# Side-chain changes in a minibinder against an IS21-like transposase domain

The target was the transposase for insertion sequence element IS21-like C-terminal domain-containing protein from Bacteroidia, possibly just one domain of it.

Target sequence: MRHYADLQVGLNGCIYLGRDKHHYSVPHIHIGEKSHVIYTRNLVKIYIKGECVAVHSRGYKQGGYTLEKSHLASNTLAFRERSPQYYINRGHRVLTELGQVFECMFATANAPVETFYRGCDGLLNLQRTTDPNLFKKACETALLYQKYRYGFIDGLIKSQCRGIYEIDMNQAPQTFPSHENIRGKNHFK

Starting binder: DEERERREREAERIMMEYFEVDMEMNEYFIRNAGSGRSEEEIDEAYERFQEENAELTDAYLEVMAQ

The predicted pose of the binder on its target:
């Protein structure tokens, strides 16, 4: 039995098939385009403007991804070297704490590593465009809170810059958490 | 020139936010796989995440089309 869906290709280069709650990659040049998806028990075919642009085995893991590496932007000649180790090495070359953030990010990854590369690029850009002392503090804070995502680190940078020049006397003297954060560690295992 | 740089920074910011939402969604479903949450709660969460991702995708394309 064949089923059909009309789905937009997201910025992550995937369509989301709601029946399966599962992502399937599409060549990155198609980001934002409307796709027509035809699927059976075993197979997912993705069409854009009448042409089949991707074929995948059907995946049933909710929140999971089925990625074809040739679909990712990192498959260009200029980006063939991208890997977790590539980013870890680059991070350590510019700032030890950023290298550690990348190490922890990939060590705790629960999705294909390629989905993290844009965040790594973003963090490298923030390092270049942010006061070195502020960026280092943001990375140290990210390591302390065990939150390694671009948005958390960017938010720390923005809040510290705003607080510095706003001179807000209402700021609670609250600092970062101490030992109490480690009690959540027992629940993750 | 300054306009182009501003547009590119805004587009990059949207892209990074999309990445963050996508990762939050993935973590949500991994954490809640086989949990006591109802199927309806899981479906509602996924639809909310997908709507947010679609809005970010459209916003990105709108900025890039300027």
């Amino acid at each position: 039995m064949r089923h059909y869906a009309d789905l937009q290709v997201g910025l992550n280069g995937c369509i989301y098939l709601g029946r399966d709650k599962h992502h399937y990659s599409v060549p990155h040049i198609h980001i934002g385009e409307k796709s027509h998806v035809i699927y059976t028990r075993n197979l997912v075919k993705i069409y854009i403007k009448g042409e089949c642009v991707a074929v995948h085995s059907r995946g049933y893991k909710q929140g999971g991804y089925t990625l074809e590496k040739s679909h990712l932007a990192s498959n260009t000649l200029a980006f063939r070297e991208r890997s977790p180790q590539y980013y870890i090495n680059r991070g350590h070359r510019v700032l030890t704490e950023l290298g550690q953030v990348f190490e922890c990010m990939f060590a705790t990854a629960n999705a294909p590593v390629e989905t993290f590369y844009r965040g790594c690029d973003g963090l490298l850009n923030l390092q270049r465009t942010t006061d070195p002392n502020l960026f280092k503090k943001a990375c140290e804070t990210a390591l302390l809170y065990q939150k390694y995502r671009y948005g958390f680190i960017d938010g720390l940078i923005k809040s510290q810059c705003r607080g510095i020049y706003e001179i807000d006397m209402n700021q609670a003297p609250q600092t970062f958490p101490s030992h109490e954060n480690i009690r959540g560690k027992n629940h993750f295992k | 020139d300054e306009e182009r740089e501003r547009r590119e920074r805004e587009a990059e910011r949207i892209m990074m936010e999309y990445f963050e939402v996508d990762m939050e969604m993935n973590e949500y479903f991994i954490r809640n796989a086989g949990s006591g949450r109802s199927e309806e709660e899981i479906d509602e969460a996924y639809e909310r995440f997908q709507e947010e991702n679609a809005e970010l995708t459209d916003a990105y394309l709108e900025v890039m089309a300027q």

All structures and binding outcomes here were computed, and none was measured.

## 1. Ala33 to Ser

Changing Ala33 to Ser was predicted to be harmless, with no real gain. Neither side chain made steady contact with the target from this binder loop, so the new hydroxyl had no partner there. The binder's Glu20 lost its salt bridge to the target's Arg149 at no apparent cost. The starting design remained the reference.

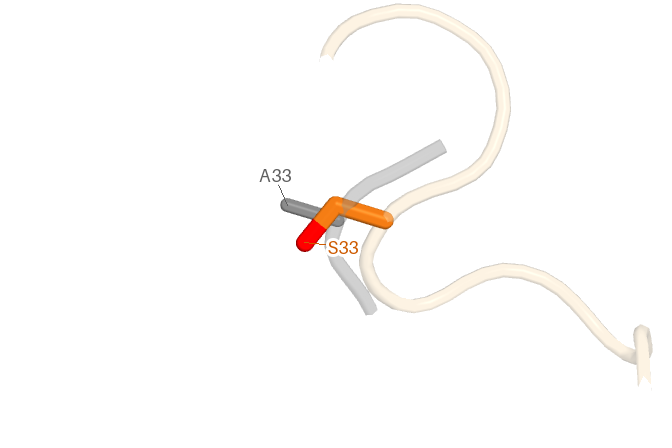
Ala33 to Ser, with the old side chain gray and the new one orange; target residues, blue in the close-ups, are too distant to appear here. Each close-up shows one of several predicted models, with close polar atoms joined by dashes; a bond that most other predictions lack is treated as absent in the text.

## 2. Asp22 to Glu

Asp22 to Glu was expected to enhance affinity. From the binder's first helix, Asp had hydrogen-bonded to the target's Asn12 and Tyr65. Glu kept both bonds and also packed against Tyr65, probably thanks to its extra methylene. The binder shifted, and its Glu20 lost bonds to the target's Arg149 and Tyr150. This mutant became the reference.

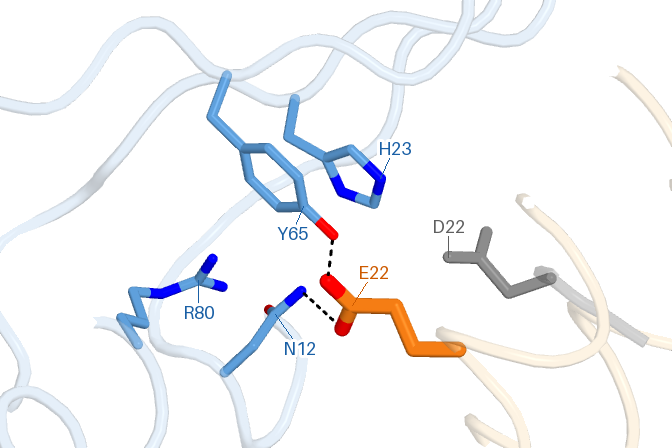
Asp22 to Glu beside the target's Asn12, His23, Tyr65 and Arg80.

## 3. Glu22 to Tyr, Asn26 to Glu, Glu27 to Thr, Phe29 to Tyr

These four first-helix changes were predicted to be very harmful and were discarded. No reliable binding mode emerged. Glu22 and Asn26 had both hydrogen-bonded to the target's Tyr65, while Glu27 and Phe29 had no steady contacts. Disturbing both Tyr65 partners was a plausible cause, though no change was isolated.

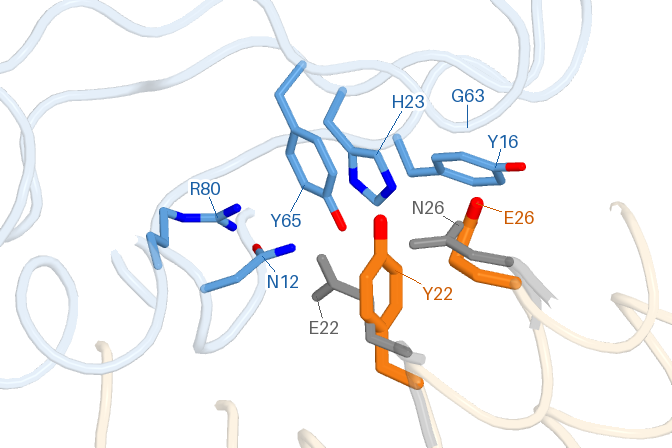
Glu22 to Tyr and Asn26 to Glu, overlaid on the reference pose near the target's Asn12, Tyr16 and Tyr65.

## 4. Tyr46 to Ala

Replacing Tyr46 with Ala was predicted to be helpful, and the change was kept. In the second helix, Tyr had packed against the target's Tyr16, which Ala only grazed. Meanwhile, the binder's Phe29 gained contact with the target's Gly63. Removing the bulky ring may have let the neighboring surfaces fit better.

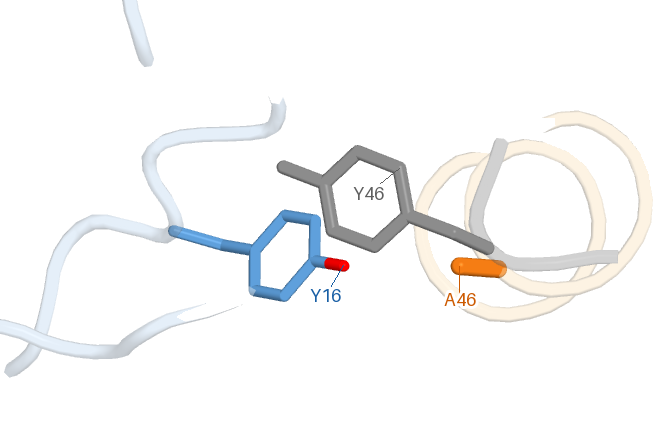
Tyr46 to Ala beside the target's Tyr16, with the old binder overlaid on the new pose.

## 5. Glu24 to Tyr

Glu24 to Tyr was expected to reduce affinity sharply, so the reference stood. This first-helix Glu had only brushed the target's Arg183, yet the mutant could not be placed with confidence. Losing a negative charge near basic target residues might have mattered, but that faint contact did not explain so large an effect.

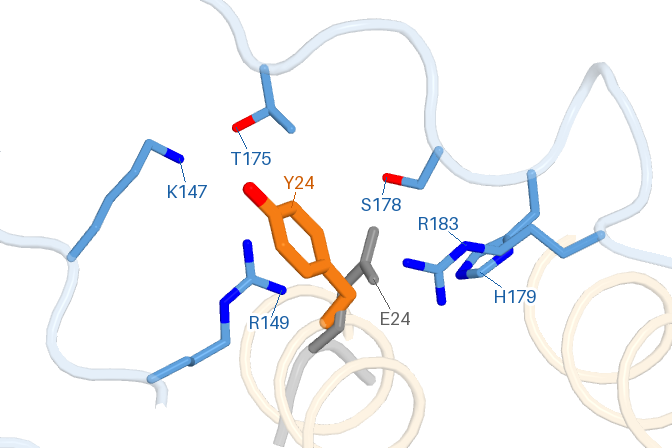
Glu24 to Tyr, overlaid on the reference pose near the target's Lys147, Arg149 and Arg183.

## 6. Tyr18 to Phe, Met25 to Phe, Ala54 to Gly

Together, these changes were predicted to be helpful, and all were carried forward. Tyr18 had hydrogen-bonded to the target's Asn12 and Leu11 backbone; Phe gave up those bonds but still packed against both residues. Phe25 made no steady contact where Met had grazed the target's His23, and Gly54, like Ala, only brushed the target's Gln8.

The binder shifted. Its Asn26 gained a hydrogen bond to the target's His23, Glu27 a salt bridge to Arg149, and Ile30 contact with Gly63, while its Phe29 left Gly63 and Glu39 left Lys21. The gain may have come from this resettling, and no single change could be credited.

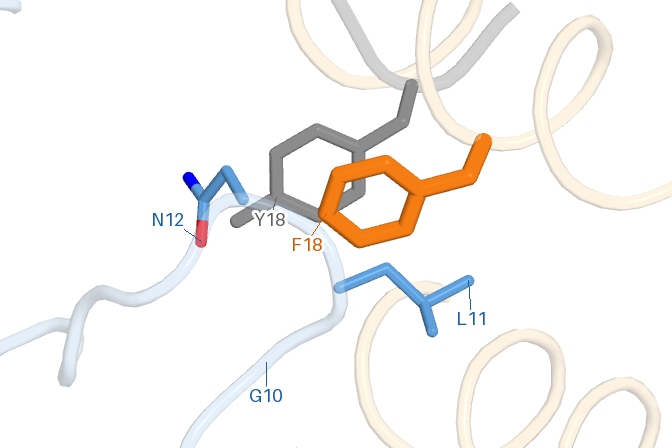
Tyr18 to Phe beside the target's Gly10, Leu11 and Asn12.

## 7. Phe18 to Ile, Glu27 to Asp, Gln50 to Thr, Tyr60 to His

A large loss of affinity was predicted for this mutant, which was dropped. It had no dependable pose. The binder's Phe18 and Tyr60 had packed against the target's Leu11, Glu27 had paired with Arg149, and Gln50 had packed on Tyr16 and hydrogen-bonded to its backbone. Every replacement was smaller, so several contacts may have fallen out of reach together.

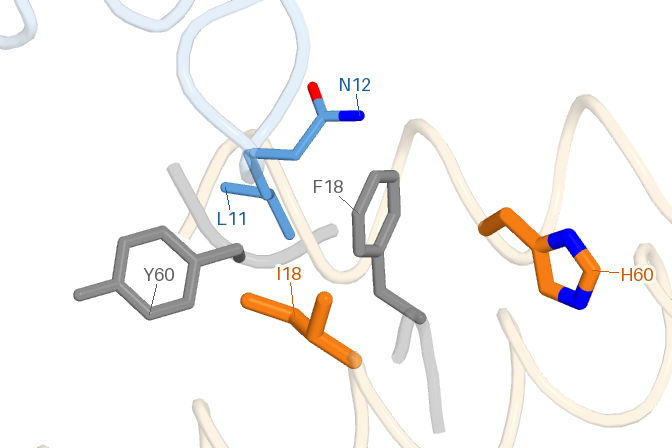
Phe18 to Ile and Tyr60 to His, overlaid on the reference pose near the target's Leu11 and Asn12.

## 8. Phe18 to Glu, Glu20 to Asp, Asp43 to Leu, Leu56 to Glu

This combination was predicted to be strongly harmful and was not kept. Its placement was uncertain. Phe18 had covered the target's Leu11, and Leu56 had grazed it, so the mutant risked putting two charges beside a hydrophobic side chain. Leu43 could not keep Asp's salt bridge to the target's Lys21, and Asp20 shortened a side chain that had packed on the target's Tyr150. Any of these could have contributed.

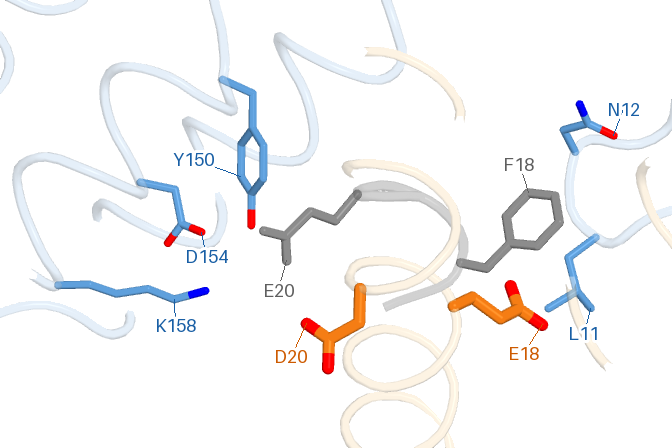
Glu20 to Asp and Phe18 to Glu, overlaid on the reference pose near the target's Leu11, Asn12 and Tyr150.

## 9. Phe19 to Thr, Glu22 to Phe, Met23 to Ile, Ile30 to Ala

Affinity was expected to fall steeply with these first-helix changes, leaving the reference in place. The model found no convincing pose. Phe could not reproduce Glu22's hydrogen bonds to the target's Asn12 and Tyr65. The binder's Phe19 and Ile30, which had packed on the target's Arg118 and Gly63 respectively, both shrank, while Met23 had only skimmed the target's Thr115. Lost bonds and lost packing were both possible causes.

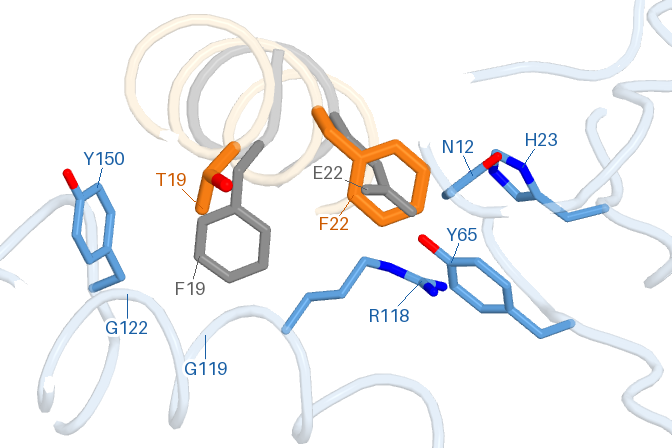
Glu22 to Phe and Phe19 to Thr, overlaid on the reference pose near the target's Asn12, Tyr65 and Arg118.

## 10. Glu22 to His, Phe49 to Leu, Leu56 to Ser, Thr57 to Val

These changes were predicted to be very harmful and were rejected. No trustworthy complex was modelled. Val resembles Thr in shape but lacks the hydroxyl that probably bonded to the target's Leu11 backbone. Phe49 had packed on the target's Tyr16 and His23, while Leu56 contributed little contact. His22 was another ring tried in place of Glu, though always alongside other changes.

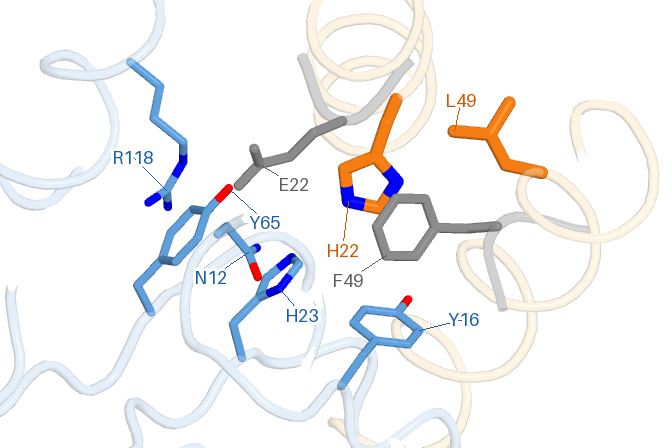
Glu22 to His and Phe49 to Leu, overlaid on the reference pose near the target's Asn12, Tyr16, His23 and Tyr65.

## 11. Glu20 to Ala, Ala46 to Thr, Thr57 to Pro, Leu61 to Val

This mutant was expected to reduce affinity greatly and was set aside. Its pose was unresolved. Pro57 could neither supply Thr's hydrogen bond to the target's Leu11 backbone nor sit easily in a helix. The other changes altered packing by the binder's Glu20 on the target's Tyr150, Ala46 on Lys21, and Leu61 on Gly32. Proline was a likely but unproven culprit.

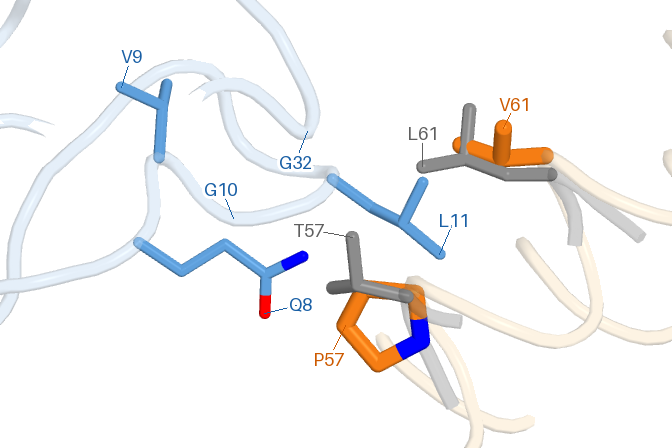
Thr57 to Pro and Leu61 to Val, overlaid on the reference pose near the target's Gln8, Leu11 and Gly32.

## 12. Glu27 to Arg

On its own, Glu27 to Arg was predicted to be very harmful, and Glu stayed. Glu had formed a salt bridge with the target's Arg149, whereas Arg found no steady partner. The binder moved, and its Met16, Phe19 and Ile30 lost packing on the target's Tyr150, Arg118 and Gly63, respectively. Repulsion from the target's arginines may have displaced the first helix.

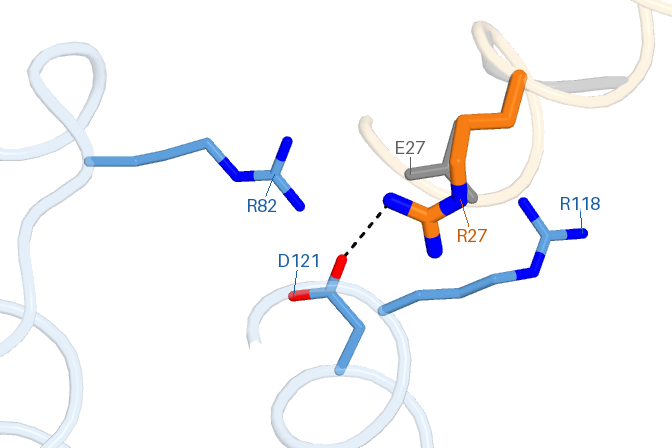
Glu27 to Arg near the target's Arg82, Arg118 and Asp121, with the old binder overlaid on the new pose.

## 13. Met16 to Arg, Ala33 to Leu, Asn53 to Met, Leu61 to Gln

This set was expected to enhance affinity and became the reference. Arg16 packed on the target's Phe79, where Met had touched Gly122 and Tyr150. Leu33 reached the target's Lys21 and Gln62, perhaps because it extended farther from the loop than Ala or Ser. Gln61 kept Leu's contact with the target's Gly32 and added a hydrogen bond to the Ile31 backbone. Position 53 remained peripheral.

In the shifted pose, the binder's Met15 also met the target's Phe79, and Phe25 settled against Tyr16 and His23. The binder's Asn26 lost its bond to the target's His23, Phe29 left Gln62, and Glu27 left Arg149, suggesting that salt bridge was dispensable. The benefit could not be assigned to one change.

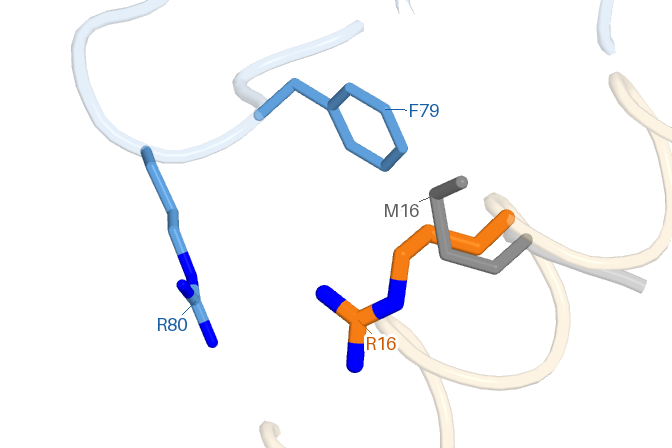
Met16 to Arg beside the target's Phe79 and Arg80, with the old binder overlaid on the new pose.

## 14. Glu12 to Asn, Glu20 to Asp, Phe25 to Val, Asn26 to Asp

The prediction for these changes was a large drop in affinity, so none was kept. The mutant lacked a reliable pose. Val25 removed a ring that had packed on the target's Tyr16 and His23, and Asp26 put a charge where Asn had hydrogen-bonded to the target's Tyr65. Asp20 may have been too short for Glu's salt bridge to the target's Arg118. Glu12 had only grazed the target's Phe79. The separate effects remained unknown.

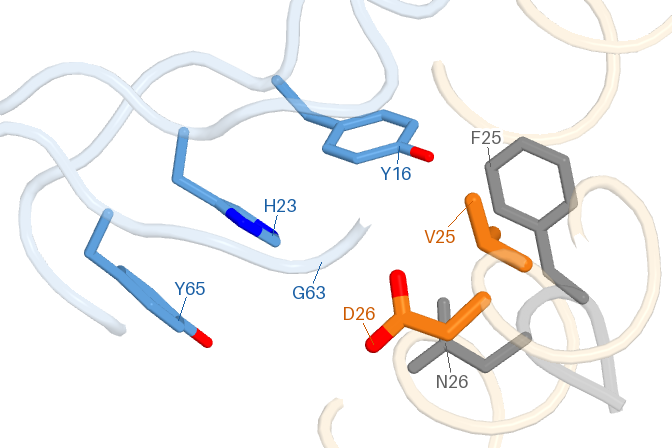
Asn26 to Asp and Phe25 to Val near the target's Tyr16, His23, Gly63 and Tyr65.

## 15. Phe29 to Asp

Phe29 to Asp was predicted to be strongly harmful and was discarded. From the first helix, Phe had packed against the target's Tyr16, Lys21 and Gly63, while Asp barely reached Gly63. The binder shifted, and its Ala46 lost contact with the target's Tyr16. Despite the nearby lysine, this patch appeared to need a broad nonpolar surface more than a negative charge.

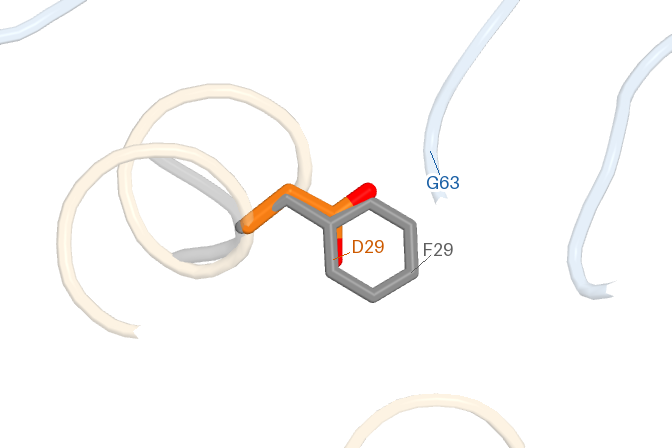
Phe29 to Asp beside the target's Gly63, with the old binder overlaid on the new pose.

## What the predictions favored

Mutant 13 was the best design, with a confidently modelled interface and predicted binding far better than the start. It carried Arg16, Phe18, Glu22, Phe25, Leu33, Ala46, Met53, Gly54 and Gln61.

Final binder: DEERERREREAERIMREFFEVEMEFNEYFIRNLGSGRSEEEIDEAAERFQEEMGELTDAYQEVMAQ

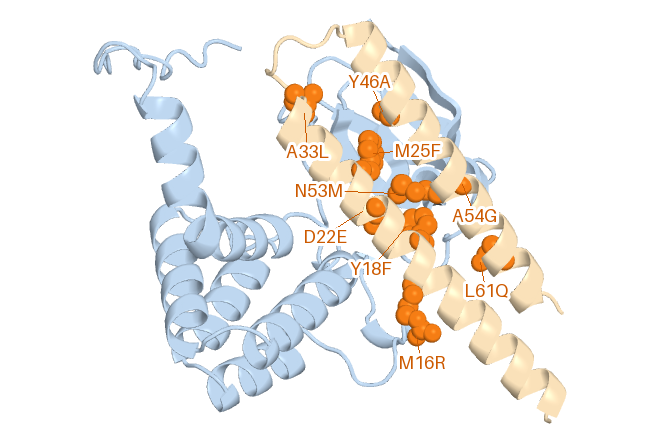
The final complex, with the target pale blue, the binder pale orange and side chains that differ from the start as orange spheres.

Single changes gave the clearest evidence. The predictions favored Glu at binder position 22, bonding to the target's Asn12 and Tyr65, along with a large hydrophobic ring at 29 and small Ala at 46, both against the target's Tyr16.

The other preferences rested on modelled contacts and combined changes. The binder's Met15, Phe18 and Tyr60 covered the target's Leu11, Phe25 lay on Tyr16 and His23, and Arg16 on Phe79. Polar Asn26, Thr57, Asp58 and Gln61 bonded to the target's Tyr65, Leu11 backbone, Gln8 and Ile31 backbone, respectively. Acidic Glu20 paired with the target's Arg118, and Glu39 and Asp43 with its Lys21, on which the binder's Leu33 also packed.

The predictions argued most directly against Tyr24, Arg27 and Asp29 in the binder. More tentatively, they disfavored rings at 22, smaller or charged residues at 18, and loss of the hydroxyl at 57.